# Stepwise changes to a nanobody against a DUF4388 domain-containing protein

Target, a DUF4388 domain-containing protein from an Acidobacteriota bacterium: MELTPAQAAVLERFLKAGFKFVTLEHVERYLAIEKDGFVALLDPSDGRLNLFGQAGYRMGRGIGMLVESRAGKSFVWKSESVPATPQLVAAYEEFKAEVRGLLQPSRQ

Starting nanobody, numbered sequentially along its chain: DVQLVESGGGSVQAGGSLRLSCAASGKTSSLLLMGWFRQAPGKEREGVAAGATKFSLTYYADSVKGRFTVSLDNAENTVYLQMNSLKPEDTALYYCAAALTFTAGRLEPSNYDYWGQGTQVTVSS

Folding the sequences together gives this model.
């Protein structure tokens, strides 16, 4: 896919912040960005990059979504789960905040 | 599961041009970067140029900007390096490399997963 200049600028901001781009199963229409095991999907369809859905935790080729049960919080992908310790949840919230910050237009 | 084959190396006089080619085969659909590296005798391998296979983005070492151009042919899974205004300092073994991830370290050898055997470029004064 070809990126617009605006999209390329956003991509470079993520790279400079230590993110990497990856290929994930069943989400090829989005740009998948990863840092510290967390993943967000960016929708390129309007000439910008917009957050699509909720961020998750990389589990093999997929994205585990955070769920809560009586036993606590876990990231779940299909039949797999990873317990979401308080430290992991805090890191997840920091990741989401960083992604939202990097998606905002630069003030230059 | 990815094989890279370089070609196009040779000897030229300073100021000359060469075009290197690198054909990728195997499980190439997961590749996100292809790049060129070089190693002169007694020196560490260094990044020269790289291109994102899924995007129209290219990256260059400062020493080659304006002289070298990397391009990708997605239909043929081939990356090219057009080398113009060659200098004796460009003499090296040139390697093609490919990566499964796309990071800021696009000219860092440690970020690349697959490597070719290399093709010699010799530039005489």
């Amino acid at each position: 896919m070809e990126l617009t200049p605006a999209q390329a600028a956003v991509l470079e901001r993520f790279l400079k912040a230590g993110f990497k781009f990856v290929t994930l199963e069943h989400v090829e229409r989005y740009l998948a960005i990863e840092k510290d095991g967390f993943v967000a999907l960016l929708d390129p369809s309007d000439g910008r990059l917009n957050l699509f859905g909720q961020a998750g935790y990389r589990m093999g080729r997929g994205i585990g979504m955070l769920v809560e049960s009586r036993a606590g919080k876990s990231f779940v992908w299909k039949s797999e789960s990873v317990p979401a310790t308080p430290q992991l949840v805090a890191a997840y919230e920091e990741f989401k905040a960083e992604v939202r910050g990097l998606l905002q237009p630069s003030r230059q | 599961d990815v094989q890279l084959v370089e070609s196009g190396g040779g000897s030229v006089q300073a100021g000359g041009s060469l075009r290197l080619s690198c054909a990728a085969s195997g499980k190439t659909s997961s590749l996100l970067l292809m790049g060129w590296f070089r190693q002169a005798p007694g020196k560490e391998r260094e990044g020269v140029a790289a291109g994102a296979t899924k995007f129209s983005l290219t990256y260059y070492a400062d020493s080659v900007k304006g002289r070298f151009t990397v391009s990708l042919d997605n239909a043929e899974n081939t990356v090219y390096l057009q080398m113009n205004s060659l200098k004796p300092e460009d003499t090296a073994l040139y390697y093609c490399a490919a990566a499964l991830t796309f990071t800021a370290g696009r000219l860092e050898p440690s970020n690349y997963d697959y490597w070719g055997q290399g093709t010699q470029v010799t530039v005489s004064s």

All structures and binding effects here were computed, and confirming them would take experiments.

## Step 1: F102T

The predicted effect of F102T on affinity was severely detrimental. In the binder's CDR3, F102 had packed against target L11, L15 and F21 and shared a backbone hydrogen bond with F21. With threonine, the binder could not be placed reliably, perhaps because a small, polar side chain covered this hydrophobic patch poorly.

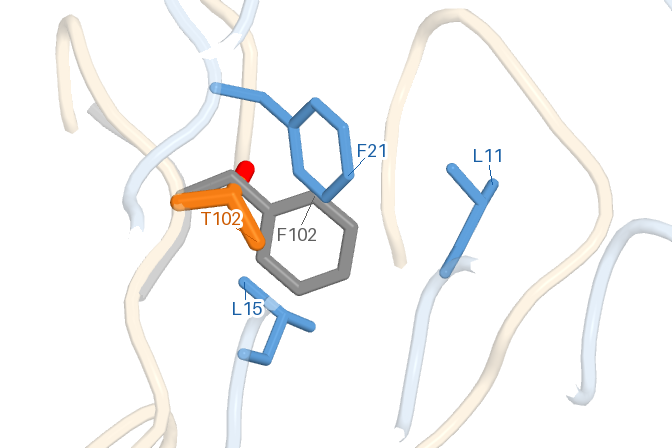
F102T beside target L11, L15 and F21, with the old side chain gray, the new one orange and target residues blue. These views use one predicted model apiece and draw its polar contacts as dashes; only those that persist from model to model count as bonds in the text.

## Step 2: F102E/T103V

The binder was modified through F102E/T103V, and its computed affinity fell. E102 kept the backbone bond but no longer reached target L11, while V103 lay against target K20 as threonine had. Binder F55 also lost target M1, and binder Y59 its hydrogen bond to target E12. Placing a charge among hydrophobic residues was a plausible cost.

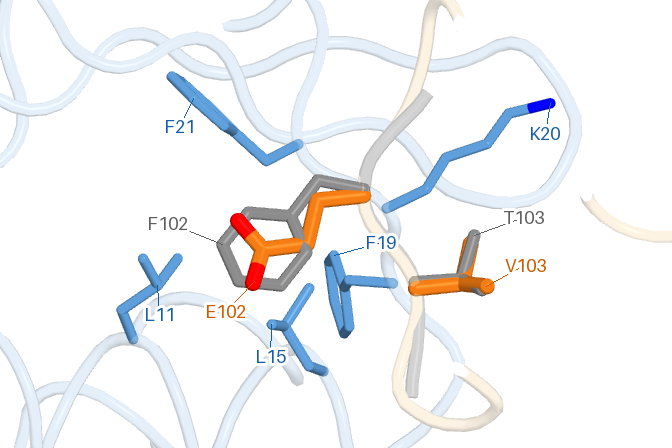
F102E/T103V with target L11, L15, F19, K20 and F21.

## Step 3: K54V/Y59H

The effect of K54V/Y59H on modelled binding was negative. In CDR2, V54 preserved the backbone hydrogen bond to target M1, but the shorter H59 lost tyrosine's bond to target E12. Either change could have been responsible.

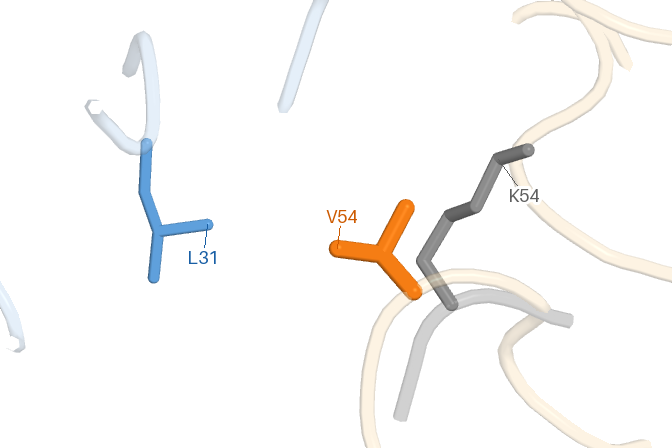
K54V beside target L31.

## Step 4: K54R/L57P/T103N

Scoring K54R/L57P/T103N suggested poorer binding. R54 traded the bond to target M1 for hydrogen bonds to the target backbone at E28 and Y30. P57 contacted target L3 instead of L11, binder S56 bonded to that L3's backbone, and N103 stayed against target K20. Proline restricts backbone geometry, so the new bonds may have come with a strained CDR2.

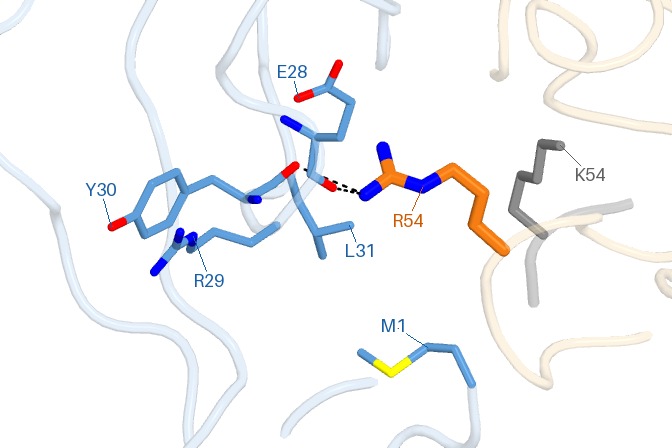
K54R with target M1, E28, R29, Y30 and L31.

## Step 5: L32F

The L32F variant roughly kept its predicted affinity and was not adopted. In CDR1, leucine had rested on target V22, whereas phenylalanine spread over F21, V22 and T23. The broader contact brought no evident benefit.

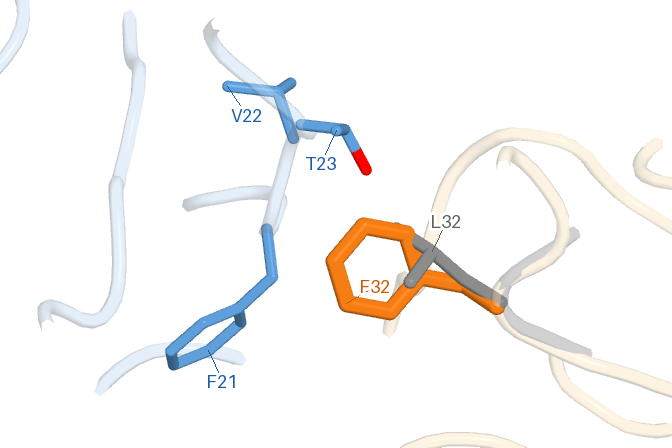
L32F against target F21, V22 and T23.

## Step 6: F55V/T103Y

F55V/T103Y in the binder was expected to lower affinity. V55 retained target M1 and L3 but lost target L11 and L31, and Y103 still met target K20. Binder S56 gained contacts with target M1, E2 and L3, which may have been too little to replace the aromatic ring's packing.

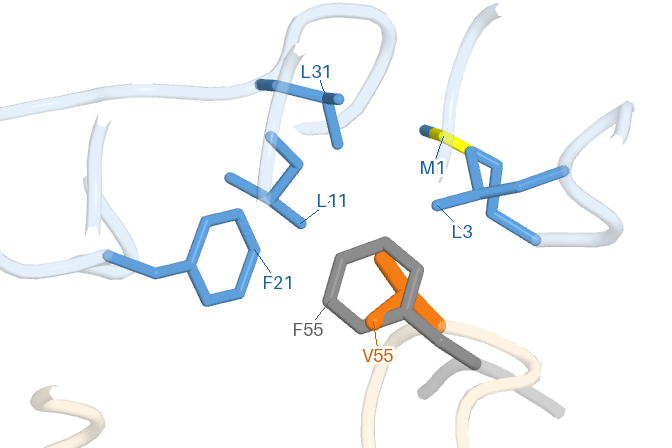
F55V among target M1, L3, L11, F21 and L31.

## Step 7: L57A/F102L

Little effect on affinity was expected from L57A/F102L, so the starting design remained the running best. A57 lost target L11, L102 kept only the backbone bond to target F21, and binder K54 lost its bond to target M1. The contacts did not explain why these losses were tolerated.

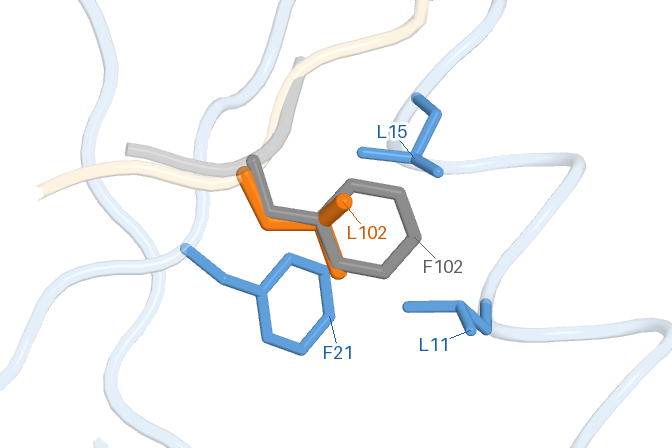
F102L with target L11, L15 and F21.

## Step 8: S56R

The binder was modified through S56R, and its predicted affinity rose. In CDR2, serine had only grazed target M1 and E2, whereas arginine lay against E2. Its length and positive charge probably suited that acidic residue. This variant became the running best.

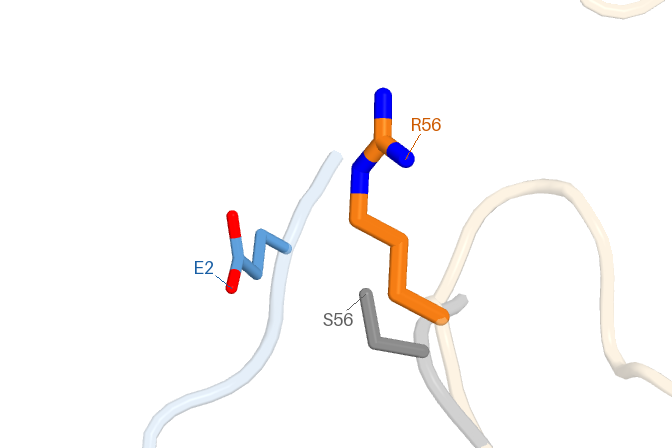
S56R beside target E2.

## Step 9: S30I/Y59F/T103Y

The effect of S30I/Y59F/T103Y on computed binding was strongly negative. I30 remained at the fringe near target T23, and Y103 stayed on target K20. F59 lacked the hydroxyl that had bonded to target E12. Elsewhere, binder R56 gained a backbone bond to target M1, and F102 lost target L11. Both losses may have contributed, but no single change could be blamed.

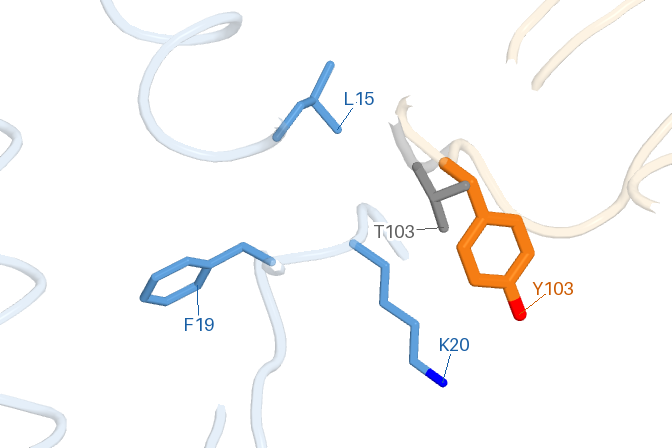
T103Y with target L15, F19 and K20.

## Step 10: R56S/F102R/T103N

Scoring R56S/F102R/T103N suggested much poorer binding, and no dependable model of the complex emerged. Reverting binder R56 removed the side chain that had met target E2, while F102R put a charge at the position facing target L11, L15 and F21. Both were plausible costs, and the part played by T103N was unclear.

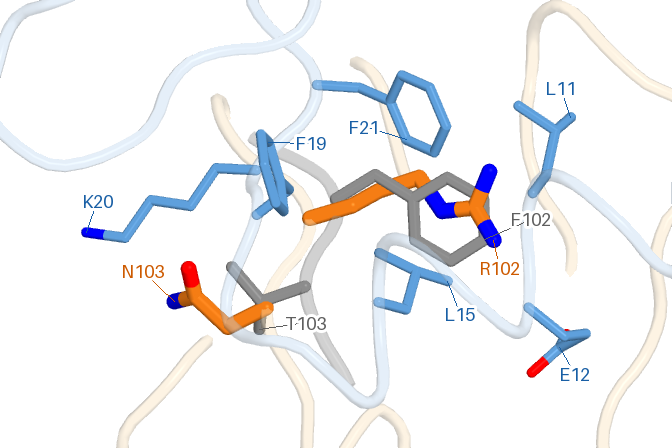
F102R/T103N with target L11, E12, L15, F19, K20 and F21.

## Step 11: L32S/F102L/A104V

The L32S/F102L/A104V variant gained predicted affinity and became the running best. S32 gave up target V22, kept F21 and hydrogen-bonded to both the backbone and side chain of T23. L102 lost target L11 but held L15 and F21, including the backbone bond. V104 extended alanine's contact with target L15 to K16.

In CDR2, K54 settled against target F21 and T23, and F55 against F21, although L57 lost target L11 and Y59 its bond to target E12. Smaller side chains at binder positions 32 and 102 may have let the loops close around target F21, but the gain belonged to the three changes together.

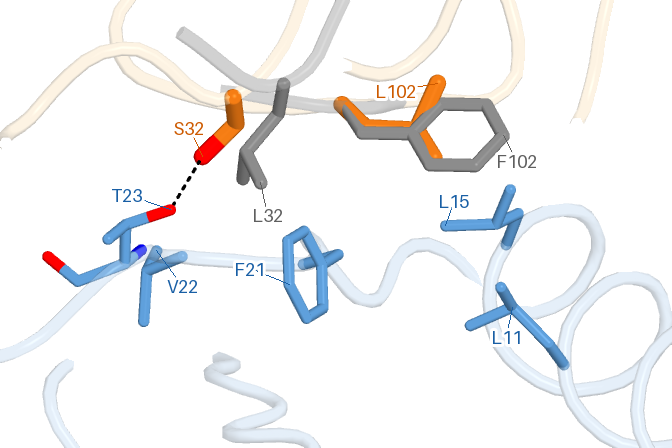
F102L and L32S with target L11, L15, F21, V22 and T23.

## Step 12: L100K/S110E

L100K/S110E in the binder was expected to leave affinity essentially intact, and the pair was not kept. Lysine, like leucine, only skimmed target F21, V22 and T23, and position 110 made no lasting contact. Both new charges probably lay too far out to matter.

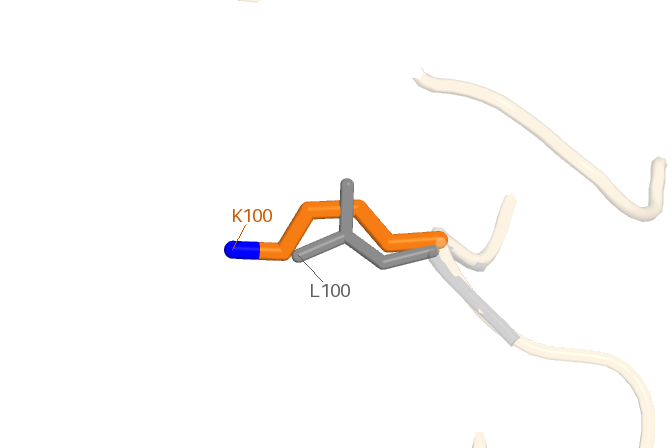
L100K, with no target residue near enough to be drawn.

## Step 13: T101Y/S110E

The computed effect of T101Y/S110E on affinity was beneficial, and both changes entered the running best. Y101 kept threonine's packing against target K20 and V22 and reached further, to hydrogen-bond with target R58. Binder K54 also gained a bond to the backbone of target E28. Tyrosine was the likelier contributor, since E110 again stayed clear of the target, but it was not tested alone.

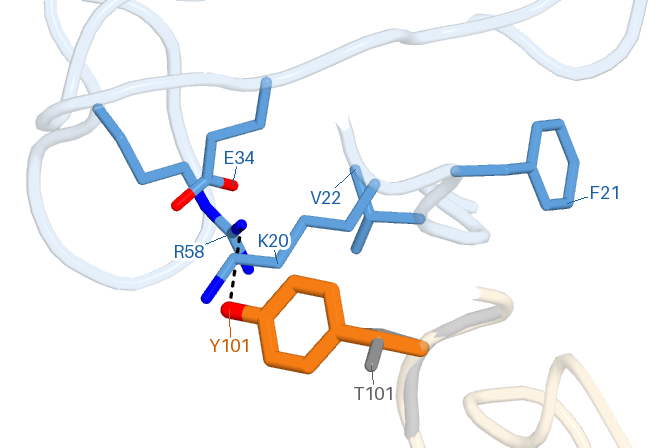
T101Y with target K20, F21, V22, E34 and R58.

## Step 14: R106G

The binder was modified through R106G, and its modelled affinity fell sharply. Glycine removed CDR3's salt bridge to target E12. Binder V104 also lost target K16, and K54 its bond to target E28. The charge pair seemed to be an anchor, although glycine's flexibility may also have loosened the loop.

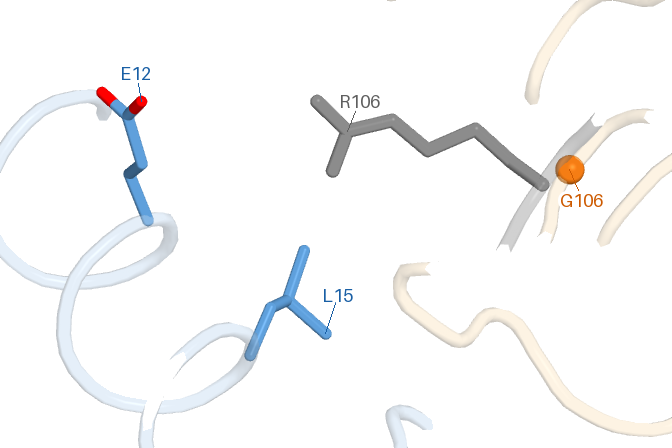
R106G beside target E12 and L15.

## Step 15: S32Y/V104W/R106Y

The effect of S32Y/V104W/R106Y on predicted binding was heavily negative. Y32 lay on target F21 and V22 without serine's bonds to T23, and W104 contacted target L15 and K16 as valine had. Y106 exchanged the salt bridge for packing against target L15. Binder L31 lost its backbone bond to target T23, and K54 lost its packing against target F21 and its bond to E28. Aromatic bulk apparently could not replace the polar interactions.

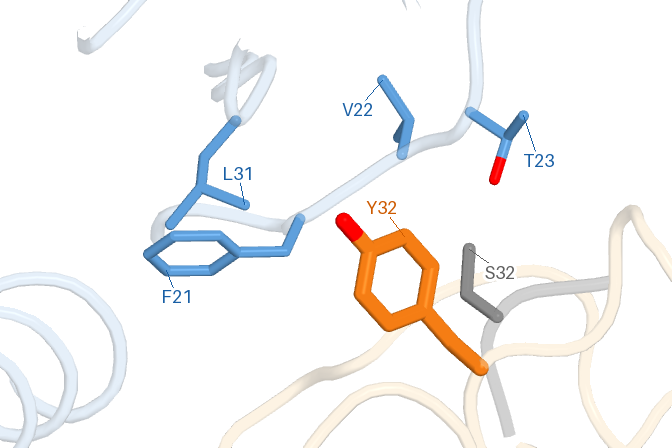
S32Y with target F21, V22, T23 and L31.

## Step 16: S29D

Scoring S29D suggested largely unchanged binding, and the running best stood. In CDR1, serine had touched and hydrogen-bonded to target E25, whereas aspartate only brushed target T23. That bond appeared dispensable, as did binder K54's bond to target E28, which also disappeared.

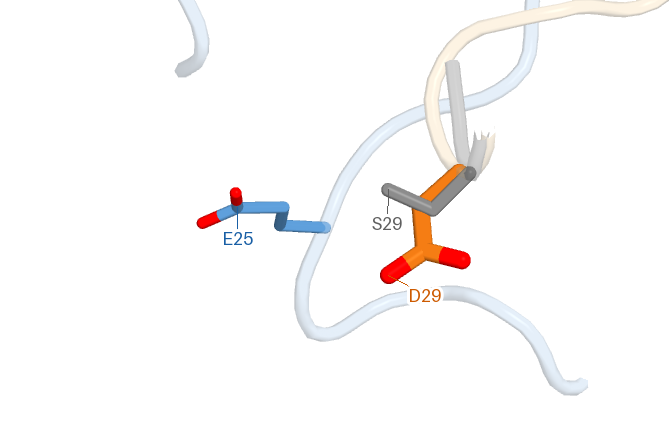
S29D beside target E25.

## Step 17: S29V/F55M

The S29V/F55M variant kept about the same computed affinity and was set aside. V29 lost the hydrogen bond to target E25. M55 released target M1 but still covered L3, L11 and F21, suggesting that a long hydrophobic side chain could stand in for the ring.

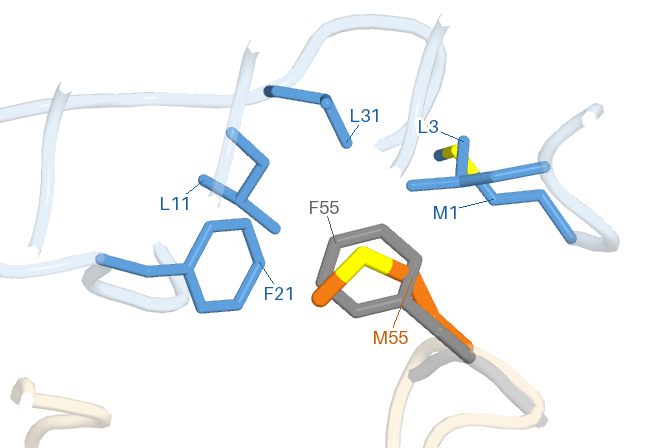
F55M among target M1, L3, L11, F21 and L31.

## Step 18: L31M

L31M in the binder was expected to leave affinity much as it was, and was not carried forward. Leucine's backbone had hydrogen-bonded to target T23, which methionine met only marginally. That bond seemed to contribute little by itself.

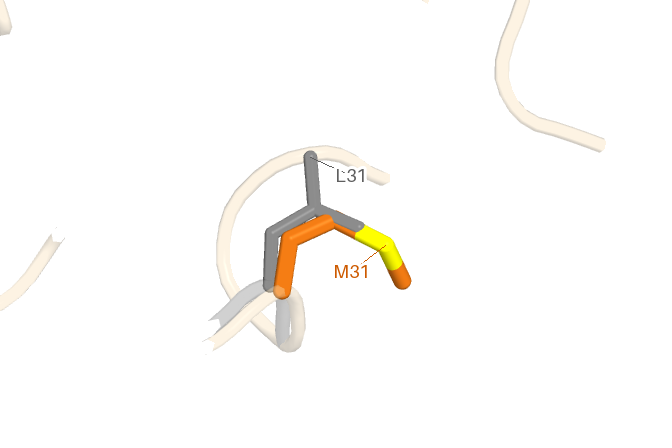
Binder L31M, with no target residue close enough to show.

## The resulting design and what the predictions favored

The overall best came from step 13 and carried L32S/S56R/T101Y/F102L/A104V/S110E. Its predicted binding was far better than the starting design's, and its interface was modelled with confidence.

Final sequence: DVQLVESGGGSVQAGGSLRLSCAASGKTSSLSLMGWFRQAPGKEREGVAAGATKFRLTYYADSVKGRFTVSLDNAENTVYLQMNSLKPEDTALYYCAAALYLTVGRLEPENYDYWGQGTQVTVSS

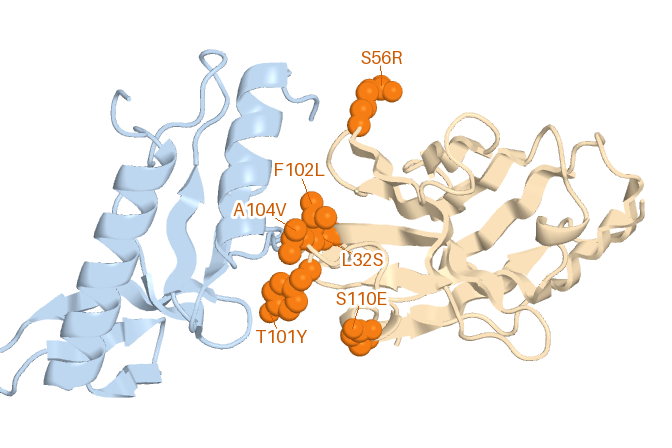
The final complex, with the target pale blue, the binder pale orange and the side chains that differ from the start as orange spheres.

The predictions favored a hydrophobic center flanked by charge pairs. The clearest evidence, from single changes, supported arginines at binder positions 56 and 106, which ended in salt bridges with target E2 and E12. The target surface formed by L3, L11, L15 and F21 suited phenylalanine or methionine at binder position 55, and phenylalanine or leucine at 102, whose backbone paired with F21. In combination with other changes, the models also favored a small hydrogen-bonding serine at 32 for target T23, tyrosine at 101 for target R58, and valine at 104 for target L15 and K16.

The binder variants to avoid were those that removed R106, put threonine or a charge at 102, or, on less direct evidence, shrank F55 to valine or replaced Y59. The changes tried at binder positions 29, 31 and 100 made little predicted difference.